Shaping a Minibinder Against TsaE

The target is the bacterial tRNA threonylcarbamoyladenosine biosynthesis protein TsaE.

Target sequence: MEIECNSVEETQKFAFEFSKNIEMGSIISLNGDLGAGKTTFAQGFARGMGIKQHVGSPTFKLVSEYHGENMKLFHVDCYRLSGINDFLNMGGENLLLSESGVCLFEWASIIEGVLPINTIIIDFIRFKDNSNKRLIKISGTD

Starting minibinder sequence: PPFTQTAAYRTAMASLLRDFLNLDRAAGGRKTIREVLERALAERRREGELTDEQLRQLGAAVARGYIPQ

This is the structural model for those sequences.
């Protein structure tokens, strides 16, 4: 699936509606460069789950846990990990088959080898001729 | 409560998944994902700390996440 979003507000609205259809236990990988819209998407997604707390980048914390209306959200930023061994040494495997919530991973290429086969992949692509425009590609939902 | 809803399940699942992922990475494609999982389960069966049904439930969860159907 592909969708074009022309503003922060459109990205957040799409993420809000997308969250309504996500099953408990889902693993979602948000891929894209710095500033490509990953955290903007996470904010809209969290709002759709009924989370009222501010959602920011968890880079320094690795994992931020939020309590949604029906399930938990684990927002994970792998940027500071050096690889799969770091992830496992911090107990990251506890997130991978969790039945209590949904995981949003940023920078998950660092741990790609341990993600489940049904991981939802969301790619964020900027347009060089329109800084407000994003192409969002979603795969792994079949 | 059902085993899958217990702290014991979560602990055993984390342990099994960690071993499975490490064994699969070490195998480097020389063994199928199913063979790697069965090796990790067999080691736990020999330890005798879990029942056969508990091992089946743990293995089924890992297979759903990592073995194509």

All structures and outcomes here are computed rather than measured, with each sequence change judged by how a structure prediction model scores the interface.

What happens when the first step changes the binder's isoleucine 67 to tyrosine? Ile67 sits in a loop and only grazes the target's Ile117. The variant comes out far behind in the prediction against the reference, meaning the best design so far, here the starting one. The model cannot place it on the target with confidence. So slight an original contact does not explain the loss, though a bulky ring may disturb the loop.

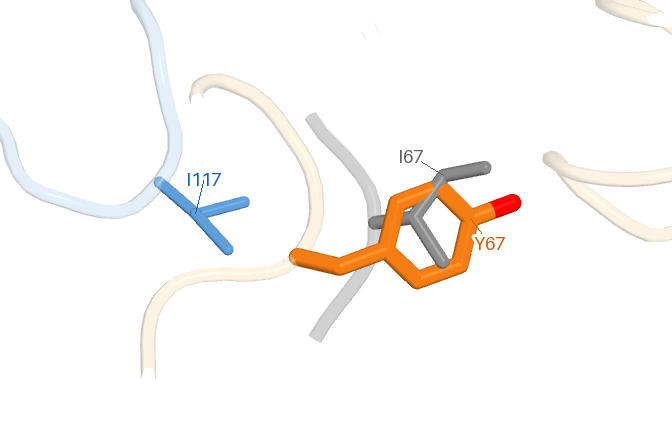
Isoleucine 67 to tyrosine, overlaid on the reference pose, with the old side chain in gray, the new in orange and the target's Ile117 in blue. These views use one predicted model apiece and draw its polar contacts as dashes; the text goes by what most predictions agree on, which may be fewer bonds.

How does the binder respond to changing leucine 21 to arginine? Leu21, on the first helix, rests against the target's Val114. The calculation strongly disfavors this replacement and yields no reliable arrangement of the two chains. A long, charged side chain probably suits this nonpolar spot poorly.

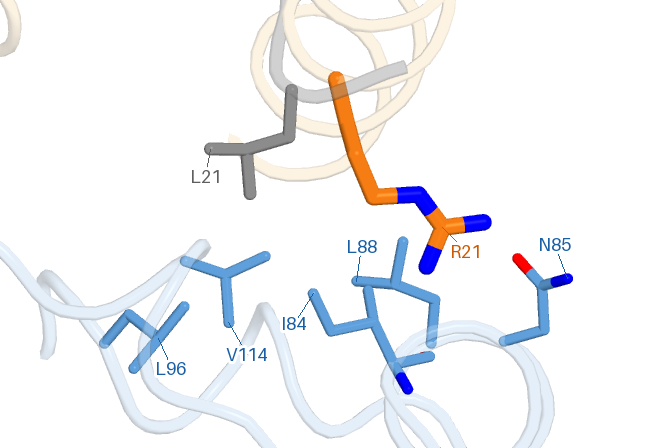
Leucine 21 to arginine, overlaid on the reference pose beside target Ile84, Asn85, Leu88, Leu96 and Val114.

What about arginine 25 to proline, further along that helix? Arg25 lies against the target's Ile84 and hydrogen bonds to its Asn85. The variant is about level by the score, so the reference stays. Pro25 makes no lasting contact, but the binder's Leu21 and Asn22 now meet the target's Leu88, which may offset what is lost.

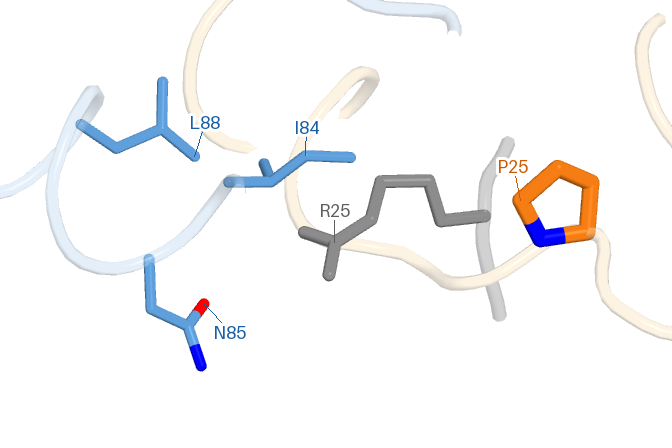
Arginine 25 to proline, with target Ile84, Asn85 and Leu88.

What if one step combines arginine 18 to lysine with leucine 21 to glutamine? Arg18, also on the first helix, hydrogen bonds to the backbone of the target's Leu88 and lies along its Glu93, forming a salt bridge, while Leu21 touches the target's Val114. The pair is far inferior by the score, and its placement is uncertain. Lysine offers fewer hydrogen bonds and glutamine makes a nonpolar contact polar, but this step cannot apportion the blame.

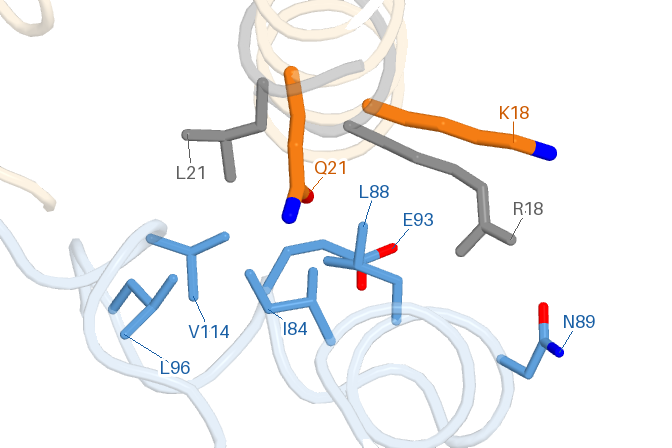
Arginine 18 to lysine and leucine 21 to glutamine, overlaid on the reference pose beside target Ile84, Leu88, Asn89, Glu93, Leu96 and Val114.

How does tyrosine 9 to glutamine fare together with tyrosine 66 to phenylalanine? Tyr9, on the first helix, hardly reaches the target's Glu99. Tyr66, on the third, covers the target's Val114, Leu115 and Pro116 and hydrogen bonds to the Val114 backbone. The combination is computed to be highly unfavorable, with no dependable pose. Losing the hydroxyl of Tyr66 is a plausible cause, although the replacement at position 9 may also contribute.

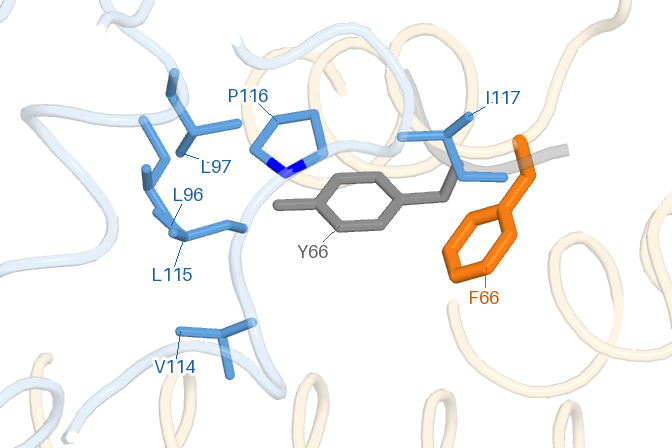
Tyrosine 66 to phenylalanine, with target Leu96, Leu97, Val114, Leu115, Pro116 and Ile117.

What follows from changing proline 68 to arginine? Pro68, in the loop at the binder's end, leans on the target's Ile117. This variant comes out behind in the prediction, and the model is unsure where it sits. Proline's compact ring may both restrain the loop and suit the nonpolar isoleucine in a way that flexible, charged arginine does not.

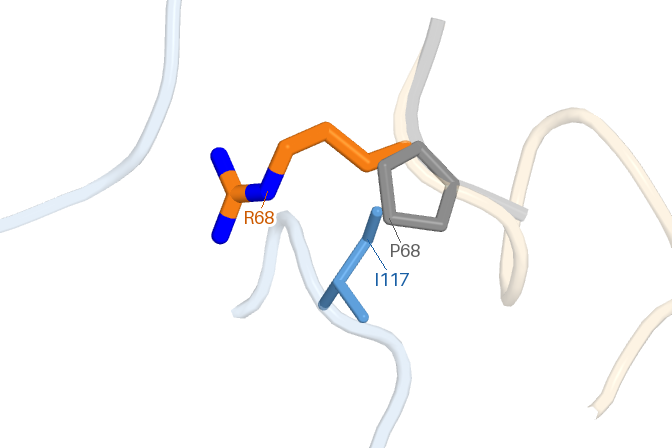
Proline 68 to arginine, with target Ile117.

Where does arginine 25 to isoleucine leave the design? At stake again are the contact with the target's Ile84 and the hydrogen bond to its Asn85. The calculation finds little difference, and the reference is unchanged. Ile25 keeps the Ile84 contact without the hydrogen bond, suggesting, as proline does, that this bond is dispensable.

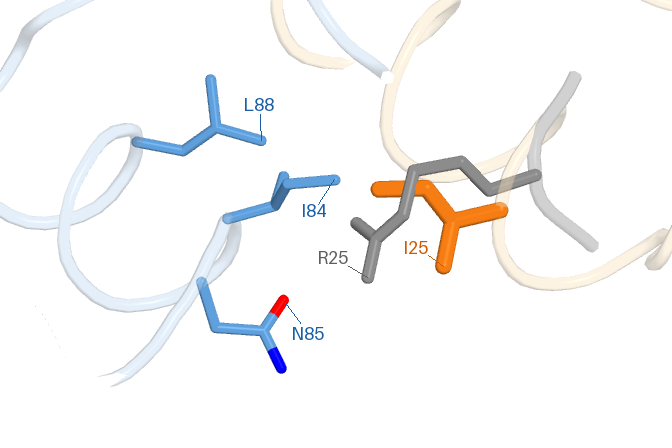
Arginine 25 to isoleucine, with target Ile84, Asn85 and Leu88.

What does arginine 18 to lysine do on its own? Arg18 links the target's Glu93 side chain and Leu88 backbone, and lysine carries the same charge. The variant is inferior by the score and has no trustworthy pose. Positive charge alone therefore seems insufficient. Arginine's broad guanidinium group can serve several partners at once, which lysine's single amine may not manage here.

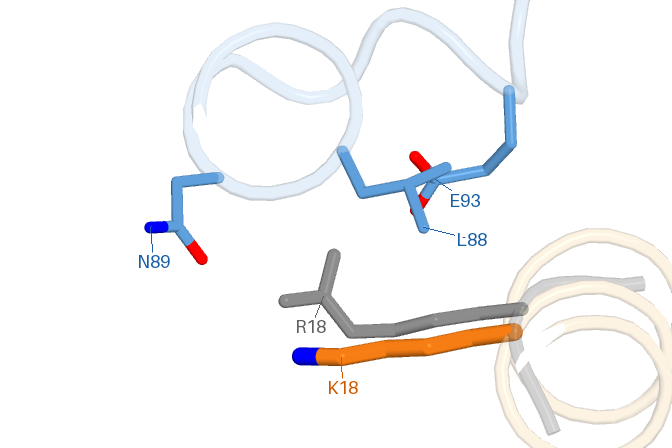
Arginine 18 to lysine, overlaid on the reference pose beside target Leu88, Asn89 and Glu93.

How does the third helix take glycine 65 to arginine? Gly65 meets the target through a hydrogen bond between its own backbone and that of Ile117. The calculation favors this replacement, and the variant becomes the reference. Arg65 preserves the backbone bond, lies against the target's Leu97 and forms a salt bridge with its Glu99. These additions probably outweigh a lost contact between the binder's Leu17 and the target's Leu96.

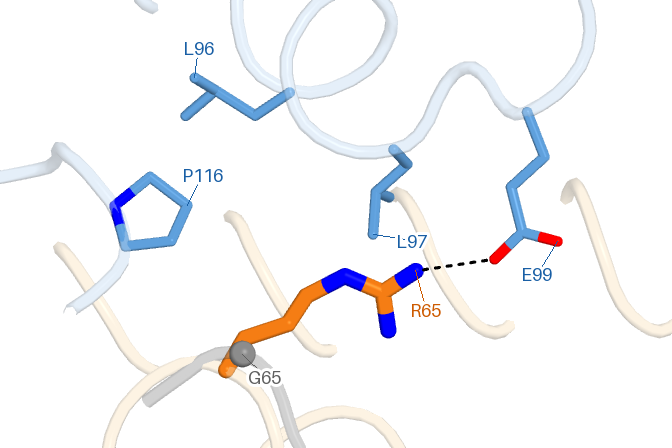
Glycine 65 to arginine, with target Leu96, Leu97, Glu99 and Pro116.

With Arg65 in place, what comes of arginine 25 to leucine? Arg25 still touches the target's Ile84 and bonds to its Asn85. Leucine comes out ahead in the prediction and is carried forward. It retains the Ile84 contact, and the binder's Leu21 now also reaches the target's Leu88. Since isoleucine brings no gain in its own step, nonpolar character alone is an unlikely explanation. Leucine's shape may seat the helix better, though the two are tested against different references.

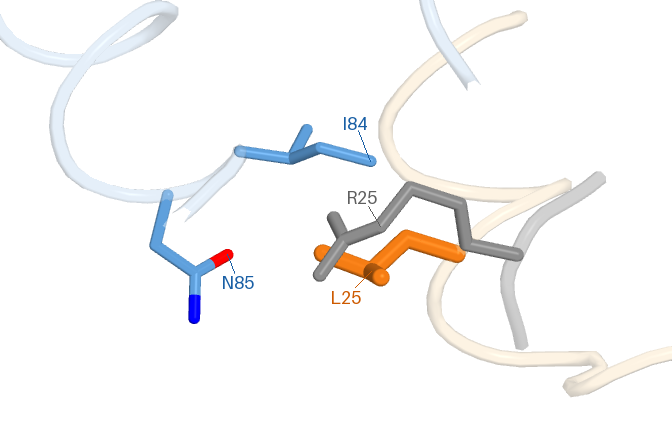
Arginine 25 to leucine, with target Ile84 and Asn85.

What does isoleucine 67 to tyrosine do in this newer reference? Ile67 still makes only glancing contact with the target's Ile117. Once more the replacement is computed to be very unfavorable. Tyr67 touches Ile117 just as lightly, while the binder's Arg18 loses both its packing against the target's Leu88 and its hydrogen bond to that backbone. The ring may therefore act indirectly, by shifting how the binder sits.

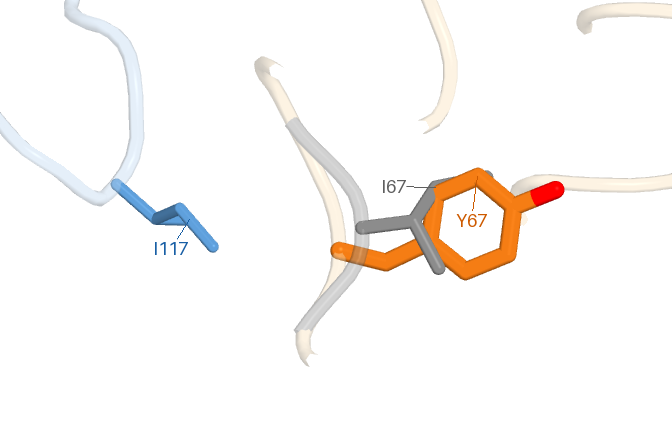
Isoleucine 67 to tyrosine, with target Ile117.

How does leucine 21 to asparagine compare with the reference? Leu21 now touches both Leu88 and Val114 of the target, and asparagine is roughly similar in shape. The variant falls far behind in the prediction and cannot be placed reliably. Together with the arginine and glutamine variants, this suggests that the position needs a hydrophobic side chain, since polar groups would give up water for a largely nonpolar surface.

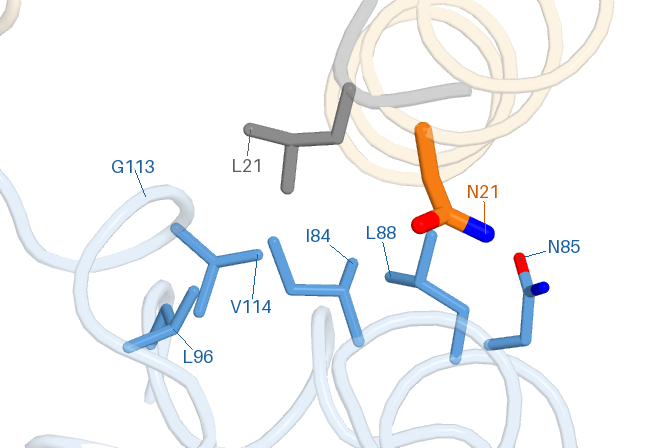
Leucine 21 to asparagine, overlaid on the reference pose beside target Ile84, Asn85, Leu88, Leu96, Gly113 and Val114.

What is the effect of isoleucine 33 to arginine? Ile33 belongs to the binder's second helix and has no consistent contact with the target. The variant is superior by the score and takes over as the reference. Arg33 hydrogen bonds to the backbone of the target's Gly113. Its length likely lets it add a hold on the same target loop that the binder's Tyr66 engages.

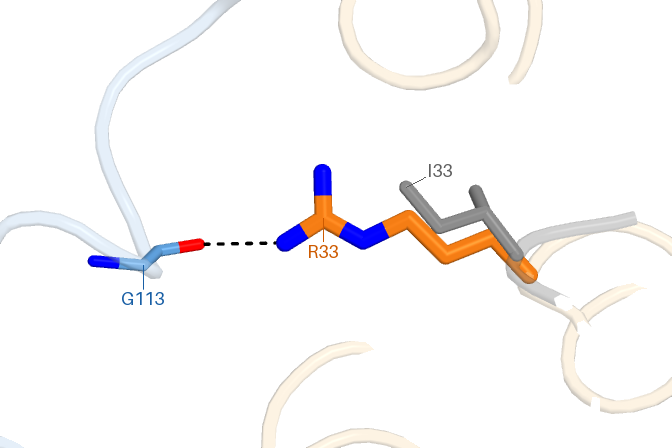
Isoleucine 33 to arginine, with target Gly113.

What about leucine 25 to phenylalanine? Leu25 rests on the target's Ile84. The prediction puts the two designs about even, so leucine stays. Phe25 also meets Ile84, and the binder's Leu17 regains its contact with the target's Leu96, but the larger ring appears to offer no net advantage.

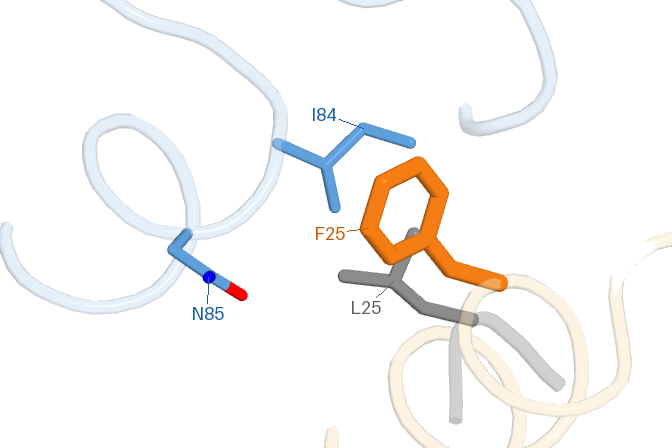
Leucine 25 to phenylalanine, with target Ile84 and Asn85.

What happens on changing arginine 65 to methionine? In the current reference, Arg65 touches the target's Leu97 and keeps the backbone bond to its Ile117. The change is computed to be roughly neutral, and arginine remains. Met65 holds both contacts and adds one with the target's Pro116. The advantage over glycine may thus owe more to a long side chain covering Leu97 than to charge, especially as the Glu99 salt bridge no longer appears in this reference.

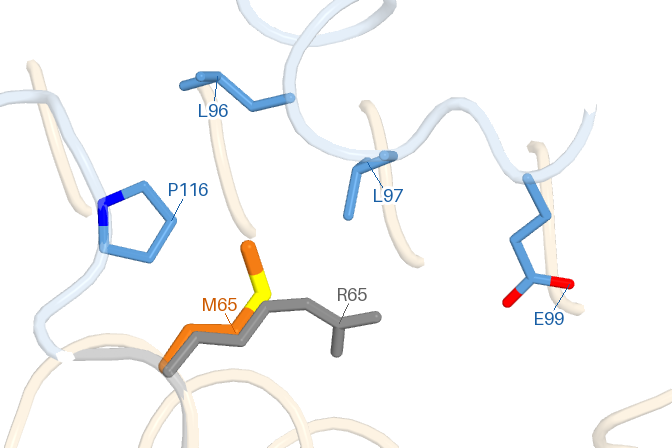
Arginine 65 to methionine, with target Leu96, Leu97, Glu99 and Pro116.

How does the first helix respond to asparagine 22 to glutamine combined with leucine 25 to asparagine? Asn22 only brushes the target's Leu88, while Leu25 lies against its Ile84. The pair is favored by the calculation, and both replacements enter the reference. Gln22 now settles against Leu88 and Asn25 still meets Ile84, although the binder's Arg65 loses touch with the target's Leu97, so that contact seems not to be essential. Glutamine's extra methylene may supply useful reach, but neither replacement can be credited alone.

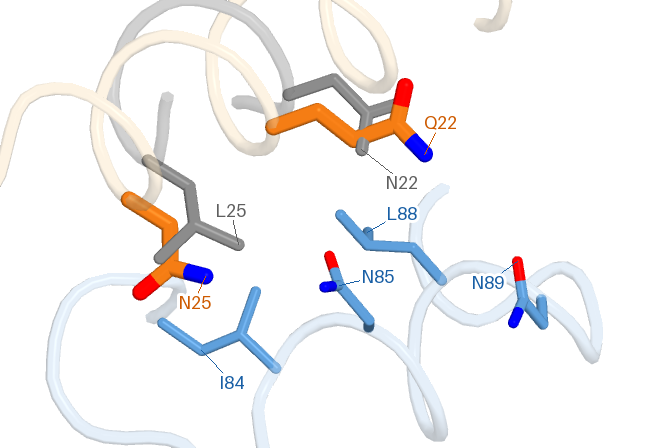
Asparagine 22 to glutamine and leucine 25 to asparagine, with target Ile84, Asn85, Leu88 and Asn89.

What does tyrosine 66 to phenylalanine do by itself? Tyr66 still spans the target's Val114, Leu115 and Pro116 and bonds to the Val114 backbone. The calculation disfavors the replacement, so tyrosine is kept. Phe66 stays against Leu115 and Pro116 but loses both the hydrogen bond and the packing with Val114. Because the two residues differ only by a hydroxyl, that group probably anchors the ring on the target loop.

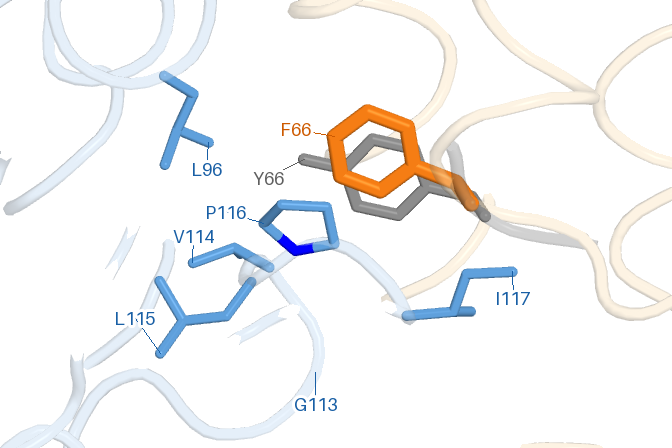
Tyrosine 66 to phenylalanine, with target Leu96, Gly113, Val114, Leu115, Pro116 and Ile117.

The best design of the series differs from the start by Gln22, Asn25, Arg33 and Arg65. It comes out far ahead of the start in the prediction, and its interface is modelled with confidence.

Its sequence is: PPFTQTAAYRTAMASLLRDFLQLDNAAGGRKTRREVLERALAERRREGELTDEQLRQLGAAVARRYIPQ

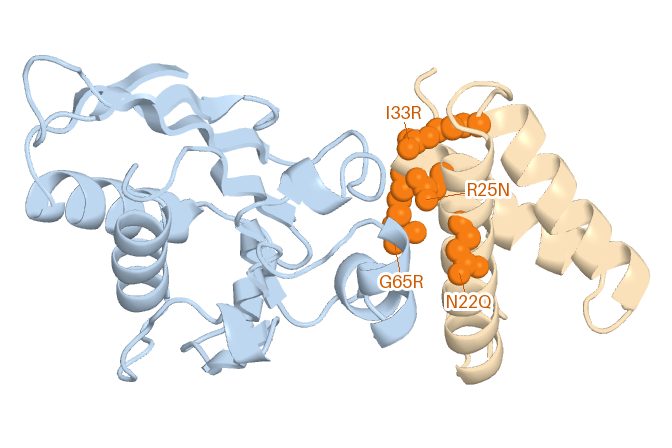
The whole final complex, with the target in pale blue, the binder in pale orange and the side chains that differ from the start as orange spheres.

The predictions favor a binder that covers the target's hydrophobic helical surface and nearby loop while hydrogen bonding to exposed backbone. On the binder's first helix, they favor arginine at position 18, which in the best design pairs with the target's Glu93 and bonds to its Asn89 and Leu88 backbone, and leucine at position 21, against the target's Leu88 and Val114. The binder's Met13 and Leu17 cover the target's Leu97, though no step tests them. Position 25 accepts varied side chains, and does best as asparagine paired with glutamine at position 22.

Along the target loop from Gly113 to Ile117, the predictions favor a long hydrogen bond donor, arginine, at binder position 33, a long side chain such as arginine or methionine at 65, tyrosine with its hydroxyl at 66, and proline at 68. They argue against polar or charged residues at binder position 21, tyrosine at 67 and arginine at 68, and against two replacements that look conservative, lysine at 18 and phenylalanine at 66.